Reshaping a minibinder against a Methylobacterium DUF29 protein

The starting design was a 92-residue minibinder that laid its second and third helices, and the loop between them, against a DUF29 domain-containing protein from Methylobacterium. All structures and binding effects described here were computed, not measured.

Target sequence: MVEPAPGTPAALVRRLLANLLKAALTADDRHSLAWRQEARRIRSQLMANPSALERLKIDGLWWLAIGDAEAPELRAEEKMIEWGQPKICPITIAEISASDFDVDRAVQHLRETAATG

Starting binder sequence: QFFNFNAKFDEEEFEKARKALHKELEKYLKKNGKEDKLKYLDNFVHAFVEIVEVIPDFDEEEKKIAHKKLEKMFKDFGIDEEMKKRIVKKFQ

Modelled complex:
């Protein structure tokens, strides 16, 4: 049995973003798949009470998620990752809440953002 | 723990606080010979202000984790304890 992810809606959005970012940054397809799967589970849990997302300020959660994504499996240059990301979260709360939200599309969006940064 | 954020800033107040912090930190970095950090200053200030804004949405354990991340940010950016206390006080 898979236990639900603990935390407030804010912490869950932070974790969702961190998993999406790690999936976008890695060159390892197995790690990327695992982080995408975790992102899907977290998003499903958030959608059990979508009204809780309504007032969250995603940009602060984004900055915290960037720090969380400095996992050792990614790279040795973790500080450069933090300052190379956009200041404004490329994904909005509205997009996370949308019925057509897609983890793979979100990961690709983050990859394209990092490539231009 | 220094971080007791009660920030109820609207968008205009946040812009003013961000600009004021940027100016103060710019002077600090130049005075302390840390001019190599100036190119990242805008990102640091933006990150700090945005994180402060979301702290109230966390429960107590999540706040502790976020506070540790803020401490690391200050340390990595080279901001000493005196300057950190002054910055934090402005957002309490």
């Amino acid at each position: 049995m898979v236990e639900p992810a603990p935390g407030t809606p804010a912490a869950l959005v932070r974790r969702l973003l961190a998993n999406l970012l790690k999936a976008a940054l890695t060159a390892d397809d197995r790690h990327s798949l695992a982080w995408r799967q975790e992102a899907r589970r977290i998003r499903s849990q958030l959608m059990a009470n979508p009204s809780a997302l309504e007032r969250l300020k995603i940009d602060g959660l984004w900055w915290l998620a960037i720090g969380d994504a400095e996992a050792p499996e990614l790279r040795a240059e973790e500080k450069m990752i933090e300052w190379g990301q956009p200041k404004i979260c490329p994904i909005t709360i509205a997009e996370i809440s949308a019925s057509d939200f897609d983890v793979d599309r979100a990961v690709q969006h983050l990859r394209e953002t990092a490539a231009t940064g | 723990q220094f971080f007791n954020f009660n920030a109820k800033f609207d968008e205009e107040e946040f812009e003013k606080a961000r600009k004021a912090l940027h100016k103060e930190l710019e002077k600090y970095l130049k005075k302390n010979g840390k001019e190599d950090k100036l190119k990242y200053l805008d990102n640091f200030v933006h990150a700090f202000v945005e994180i402060v804004e979301v702290i109230p949405d966390f429960d107590e354990e999540e706040k502790k984790i976020a506070h540790k991340k803020l401490e690391k940010m200050f340390k990595d950016f080279g901001i000493d304890e005196e300057m950190k206390k002054r910055i934090v006080k402005k957002f309490q």

Binder A47, I51, V54 and F58 covered a largely nonpolar patch around target L61, W63 and L64. At its edges, binder D42 and E53 formed salt bridges with target K87 and K57, respectively.

The first candidate was N43T/A47G in helix 2, where N43 grazed target W63 and K87, and A47 rested on that same tryptophan. The modelled interface deteriorated. T43 lay against target W63 and W83, but G47 scarcely reached W63. Glycine removes a methyl group and tends to loosen helices, which may explain the loss.

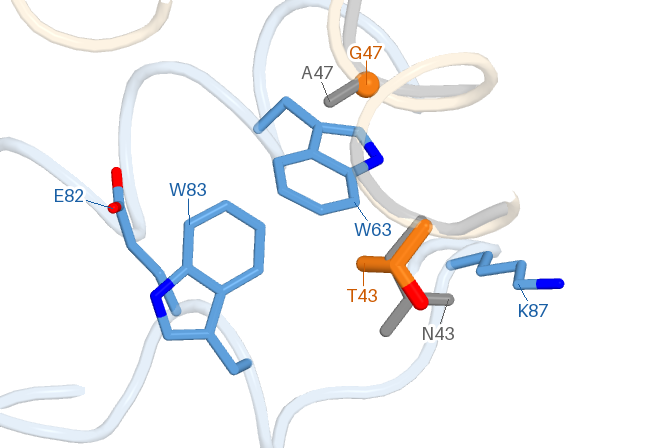
N43T/A47G near target W63 and W83, with old side chains gray, new ones orange and target residues blue. Dashes in these pictures mark polar contacts in a single prediction; the discussion ignores those that don't recur across predictions.

N43Q/I51L changed the lightly engaged N43 along with I51, which sat against target W63 and L64. The modelled interface deteriorated sharply, leaving no reliable placement for the binder. Leucine's different branching may have fitted poorly, though the longer glutamine could also have been responsible.

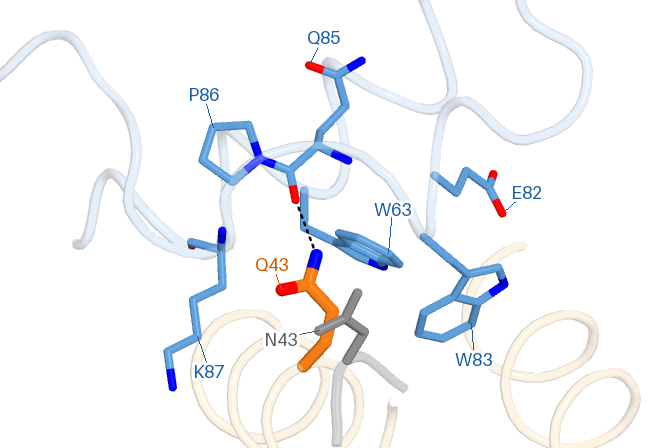
N43Q beside target W63, W83 and K87.

D59N removed the charge from a binder loop residue touching target T8. The modelled interface was essentially unchanged. N59 kept the contact, which apparently did not require an acid.

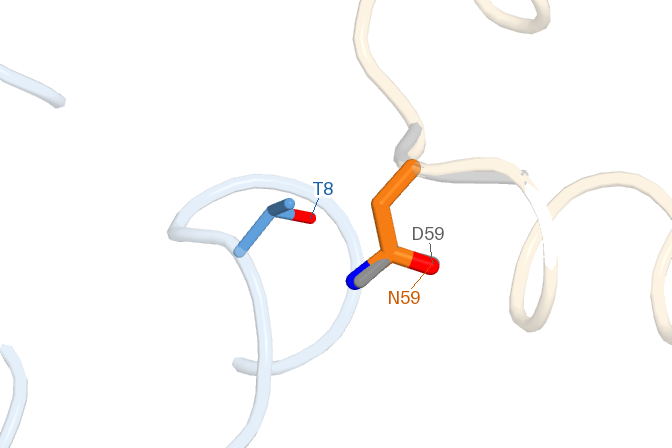
Binder swap D59N next to target T8.

D42Y/E62L replaced two acids: D42 in helix 2, paired with target K87, and E62 in helix 3, which touched target A11 and hydrogen-bonded to the side chain and backbone of target T8. A large deterioration followed, and the complex could not be modelled with confidence. Tyrosine cannot supply the salt bridge, nor leucine the hydrogen bonds, so either loss could have mattered.

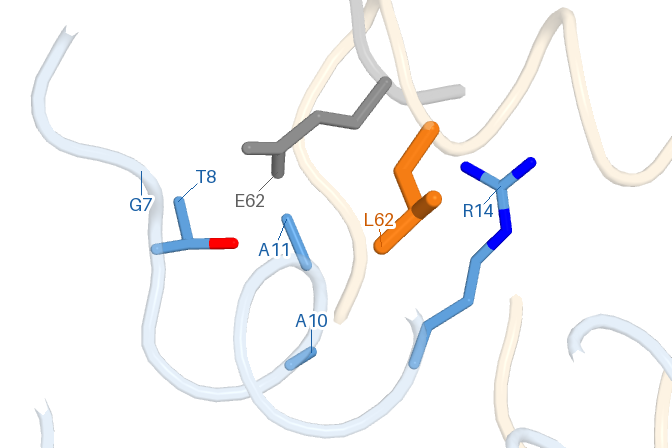
E62L near target T8, A11 and R14.

E62S/A66W shortened the partner of target T8 and enlarged A66, a helix 3 residue facing target L64. Here too the modelled interface deteriorated badly, with no dependable binding position. Serine was perhaps too short to reach, or tryptophan too bulky for an alanine's space.

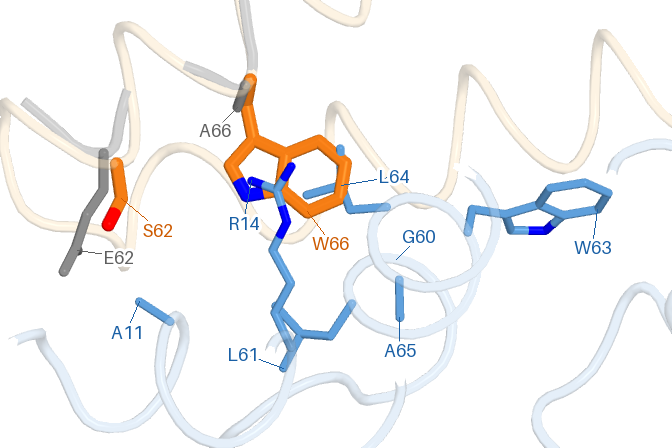
E62S/A66W overlaid on the earlier design's pose, near target A11, R14 and L64.

N43S, on its own, trimmed the residue brushing target W63 and K87. The modelled interface held steady. S43 touched target W83 and hydrogen-bonded to its backbone, showing that an added bond need not bring a predicted gain. The starting sequence remained the best design so far.

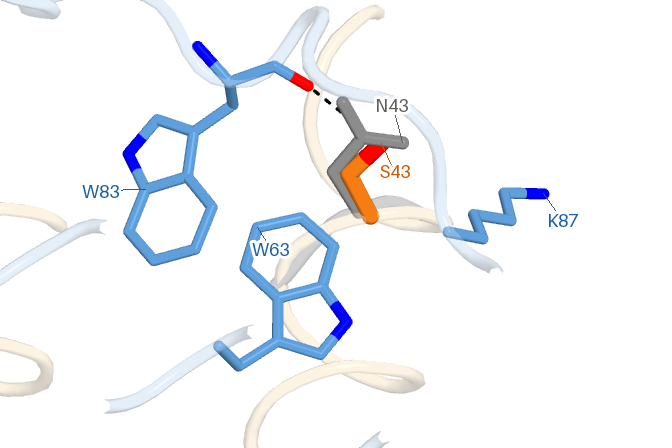
N43S among target W63, W83 and K87.

K75D reversed a charge in helix 3, where the lysine had no consistent target contact. The modelled interface improved, and the swap was carried forward. D75 had no steady partner either, but binder K72 gained a salt bridge to target E70, H46 bonded to the backbone of target K87, and I51 reached target G60, while A66 left target L64. The effect seemed indirect, possibly through a better charge match with target R75 and K79.

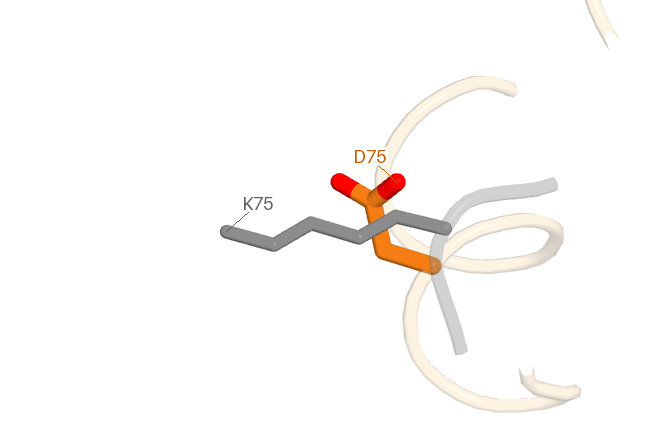
K75D, with no target residue close enough to be drawn.

D57Y/F77L altered D57, at the end of helix 2 against target L56, and F77, in helix 3 against target W83. The modelled interface deteriorated greatly, and the binder's position became uncertain. Crowding by tyrosine and loss of an aromatic contact were both plausible causes.

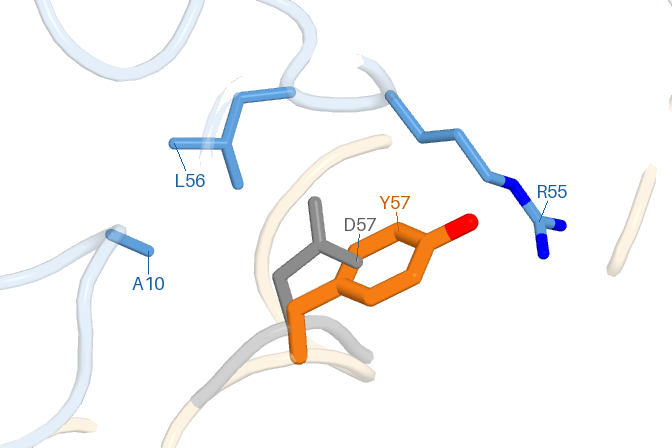
D57Y near target A10, R55 and L56.

In I51Y/E62L, the outgoing isoleucine had covered target G60, W63 and L64, and the glutamate had bonded to target T8. The result was a severe deterioration, without a credible modelled complex. Both candidates containing E62L had now fared badly, although neither isolated it, and tyrosine may have been too large at position 51.

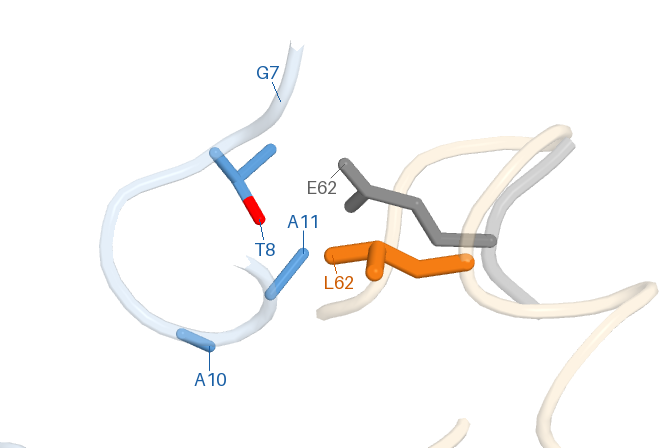
E62L overlaid on the earlier design's pose, beside target T8 and A11.

N43K/H46F came next, in helix 2. In the best design so far, N43 touched target W63 and K87 and bonded to the backbones of target W83 and Q85, while H46 leaned on target K87 and bonded to its backbone. This pair improved the modelled interface, and both swaps joined K75D. K43 preserved the backbone bonds, and F46 gave up its hydrogen bond but spread across target D59, W63 and K87. Broader packing by the ring may have helped, but the swaps were not tested separately.

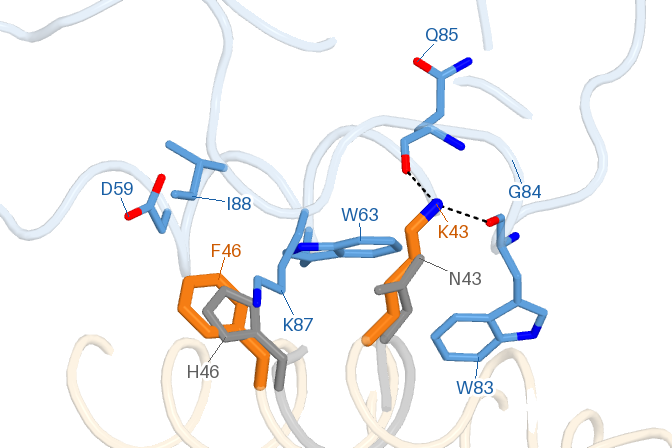
N43K/H46F with target D59, W63, W83, Q85 and K87.

E62D/K72R shortened the acid bonded to target T8 and replaced a helix 3 lysine that by now only skimmed target E70. The modelled interface came out about level, so neither swap was kept. D62 abandoned target T8 for a salt bridge with target R14, while R72 paired with target E70 and lay against target R75. Gains and losses may have cancelled.

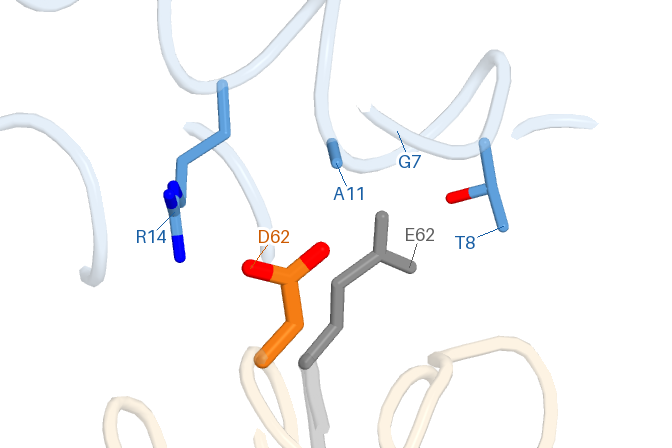
E62D near target T8, A11 and R14.

E50S removed a helix 2 acid that sat against the like-charged target D59. It made no appreciable difference to the modelled interface and was dropped. S50 kept the contact without the repulsion, but any relief was perhaps offset by packing lost elsewhere, at target W63 and W83.

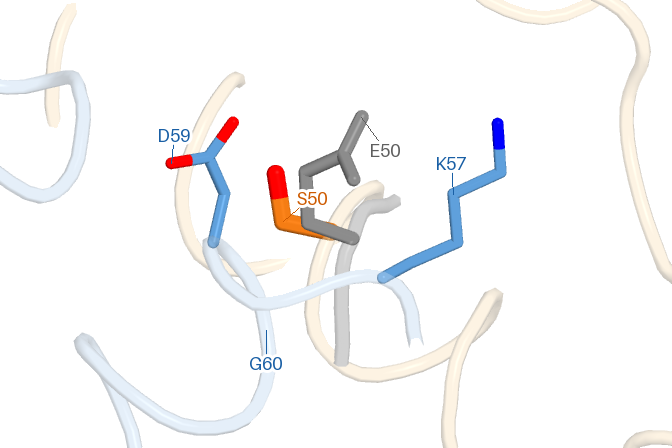
E50S beside target K57, D59 and G60.

R18E/K43T changed a helix 1 residue with no lasting target contact and the lysine bonded to the backbones of target W83 and Q85. The modelled interface stayed much the same, and the pair was not adopted. E18 remained unengaged, and T43 traded the bonds for contact with target W63, suggesting that they were dispensable.

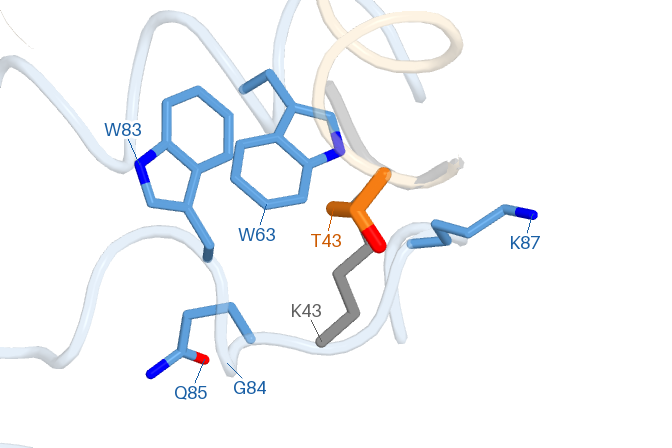
K43T near target W63, W83 and Q85.

F44Y/F58Y added hydroxyls to two rings: F44 in helix 2, against target W83, and F58 in the loop, nestled among target A10, A11, L61 and L64. The modelled interface deteriorated markedly. Y44 retained its contact, whereas Y58 held the two leucines but lost both alanines. That nonpolar patch probably accommodated a hydroxyl poorly, though Y44 may have contributed.

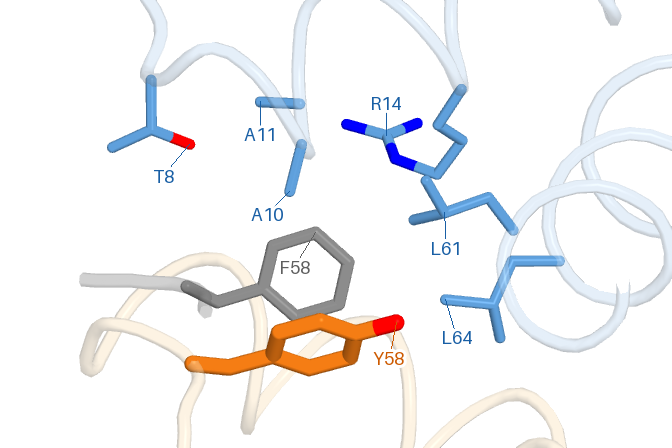
F58Y among target A10, A11, L61 and L64.

E50D/A66L shortened the acid beside target D59 and enlarged the alanine that was again touching target L64. With these swaps the modelled interface deteriorated. D50 met target D59 and W63, and L66 still reached target L64, but binder F46 lost its hold on target D59 and W63. Either swap might have disturbed the surrounding packing.

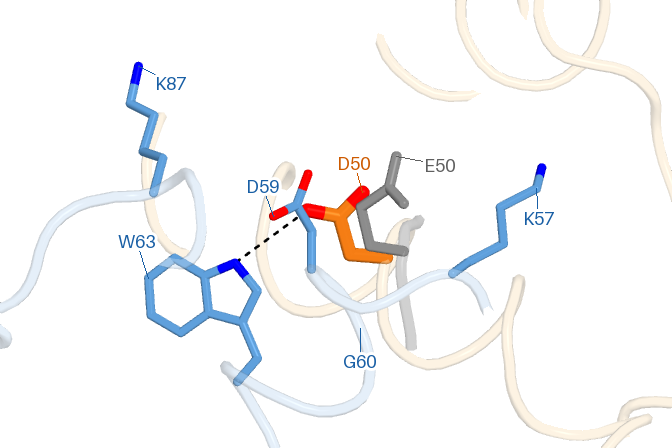
E50D near target D59, W63 and K87.

K72R/G78E changed the lysine grazing target E70 and a loop glycine with no regular partner. The modelled interface improved, and both swaps were retained. R72 formed a salt bridge with target E70 and rested against target R75 despite their like charges, while E78 only brushed target K79. Since K72R had brought no net gain alongside E62D, either that swap had masked its benefit or the new acid helped here.

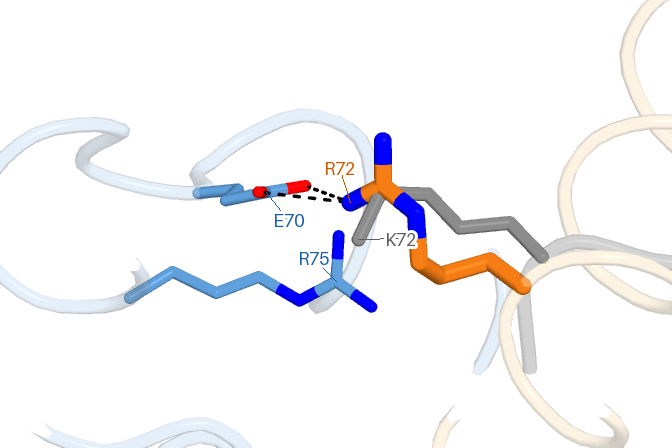
K72R with target E70 and R75.

F58P/F77L removed two rings, the first lying among target A10, A11, L61 and L64 and the second against target M80 and W83. The modelled interface deteriorated steeply, and no trustworthy arrangement emerged. Smaller side chains presumably covered these patches less well, and proline may also have distorted the loop.

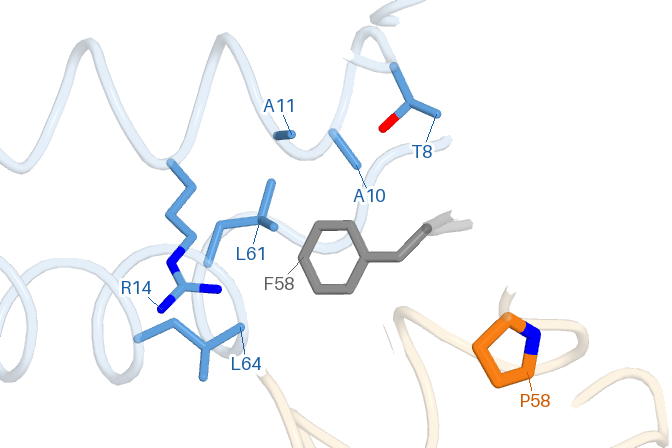
F58P overlaid on the earlier design's pose, near target A10, A11, L61 and L64.

The best design overall carried N43K/H46F/K72R/K75D/G78E. Its interface was confidently modelled and greatly improved over the start. Binder D75, initially without a partner, now formed salt bridges with target R75 and K79.

Final binder sequence: QFFNFNAKFDEEEFEKARKALHKELEKYLKKNGKEDKLKYLDKFVFAFVEIVEVIPDFDEEEKKIAHKKLERMFDDFEIDEEMKKRIVKKFQ

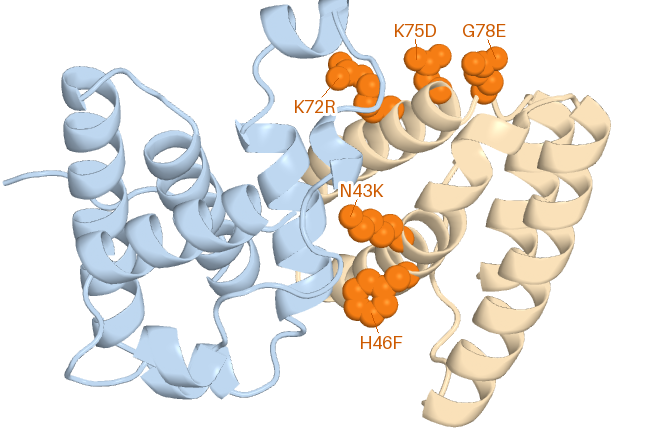
The final complex, with the target pale blue, the binder pale orange and side chains that differ from the start as orange spheres.

Against this target, the predictions favored a closely fitted nonpolar center: small alanines at binder positions 47 and 66, with branched I51 and V54, over the target helix spanning G60 to L64. Aromatic rings flanked it, with binder F58 against target A10 and A11, F46 beside target K87, and F44 and F77 on target W83. At the rim, the predictions favored complementary polar groups: acids at binder 42 for target K87, at 62 for target T8 or R14, and at 75 for target R75 and K79, plus arginine at 72 for target E70, adopted together with binder E78. Binder position 43 accepted several polar side chains, and positions 50 and 59 did not need their charges.

The predictions disfavored candidates that added bulk at binder 57 or 66, reshaped I51, put glycine at 47, removed the acids at 42 or 62, or altered the phenylalanines at 44, 58 or 77. Each of those changes came with a second swap, so the case against any one of them remained an inference.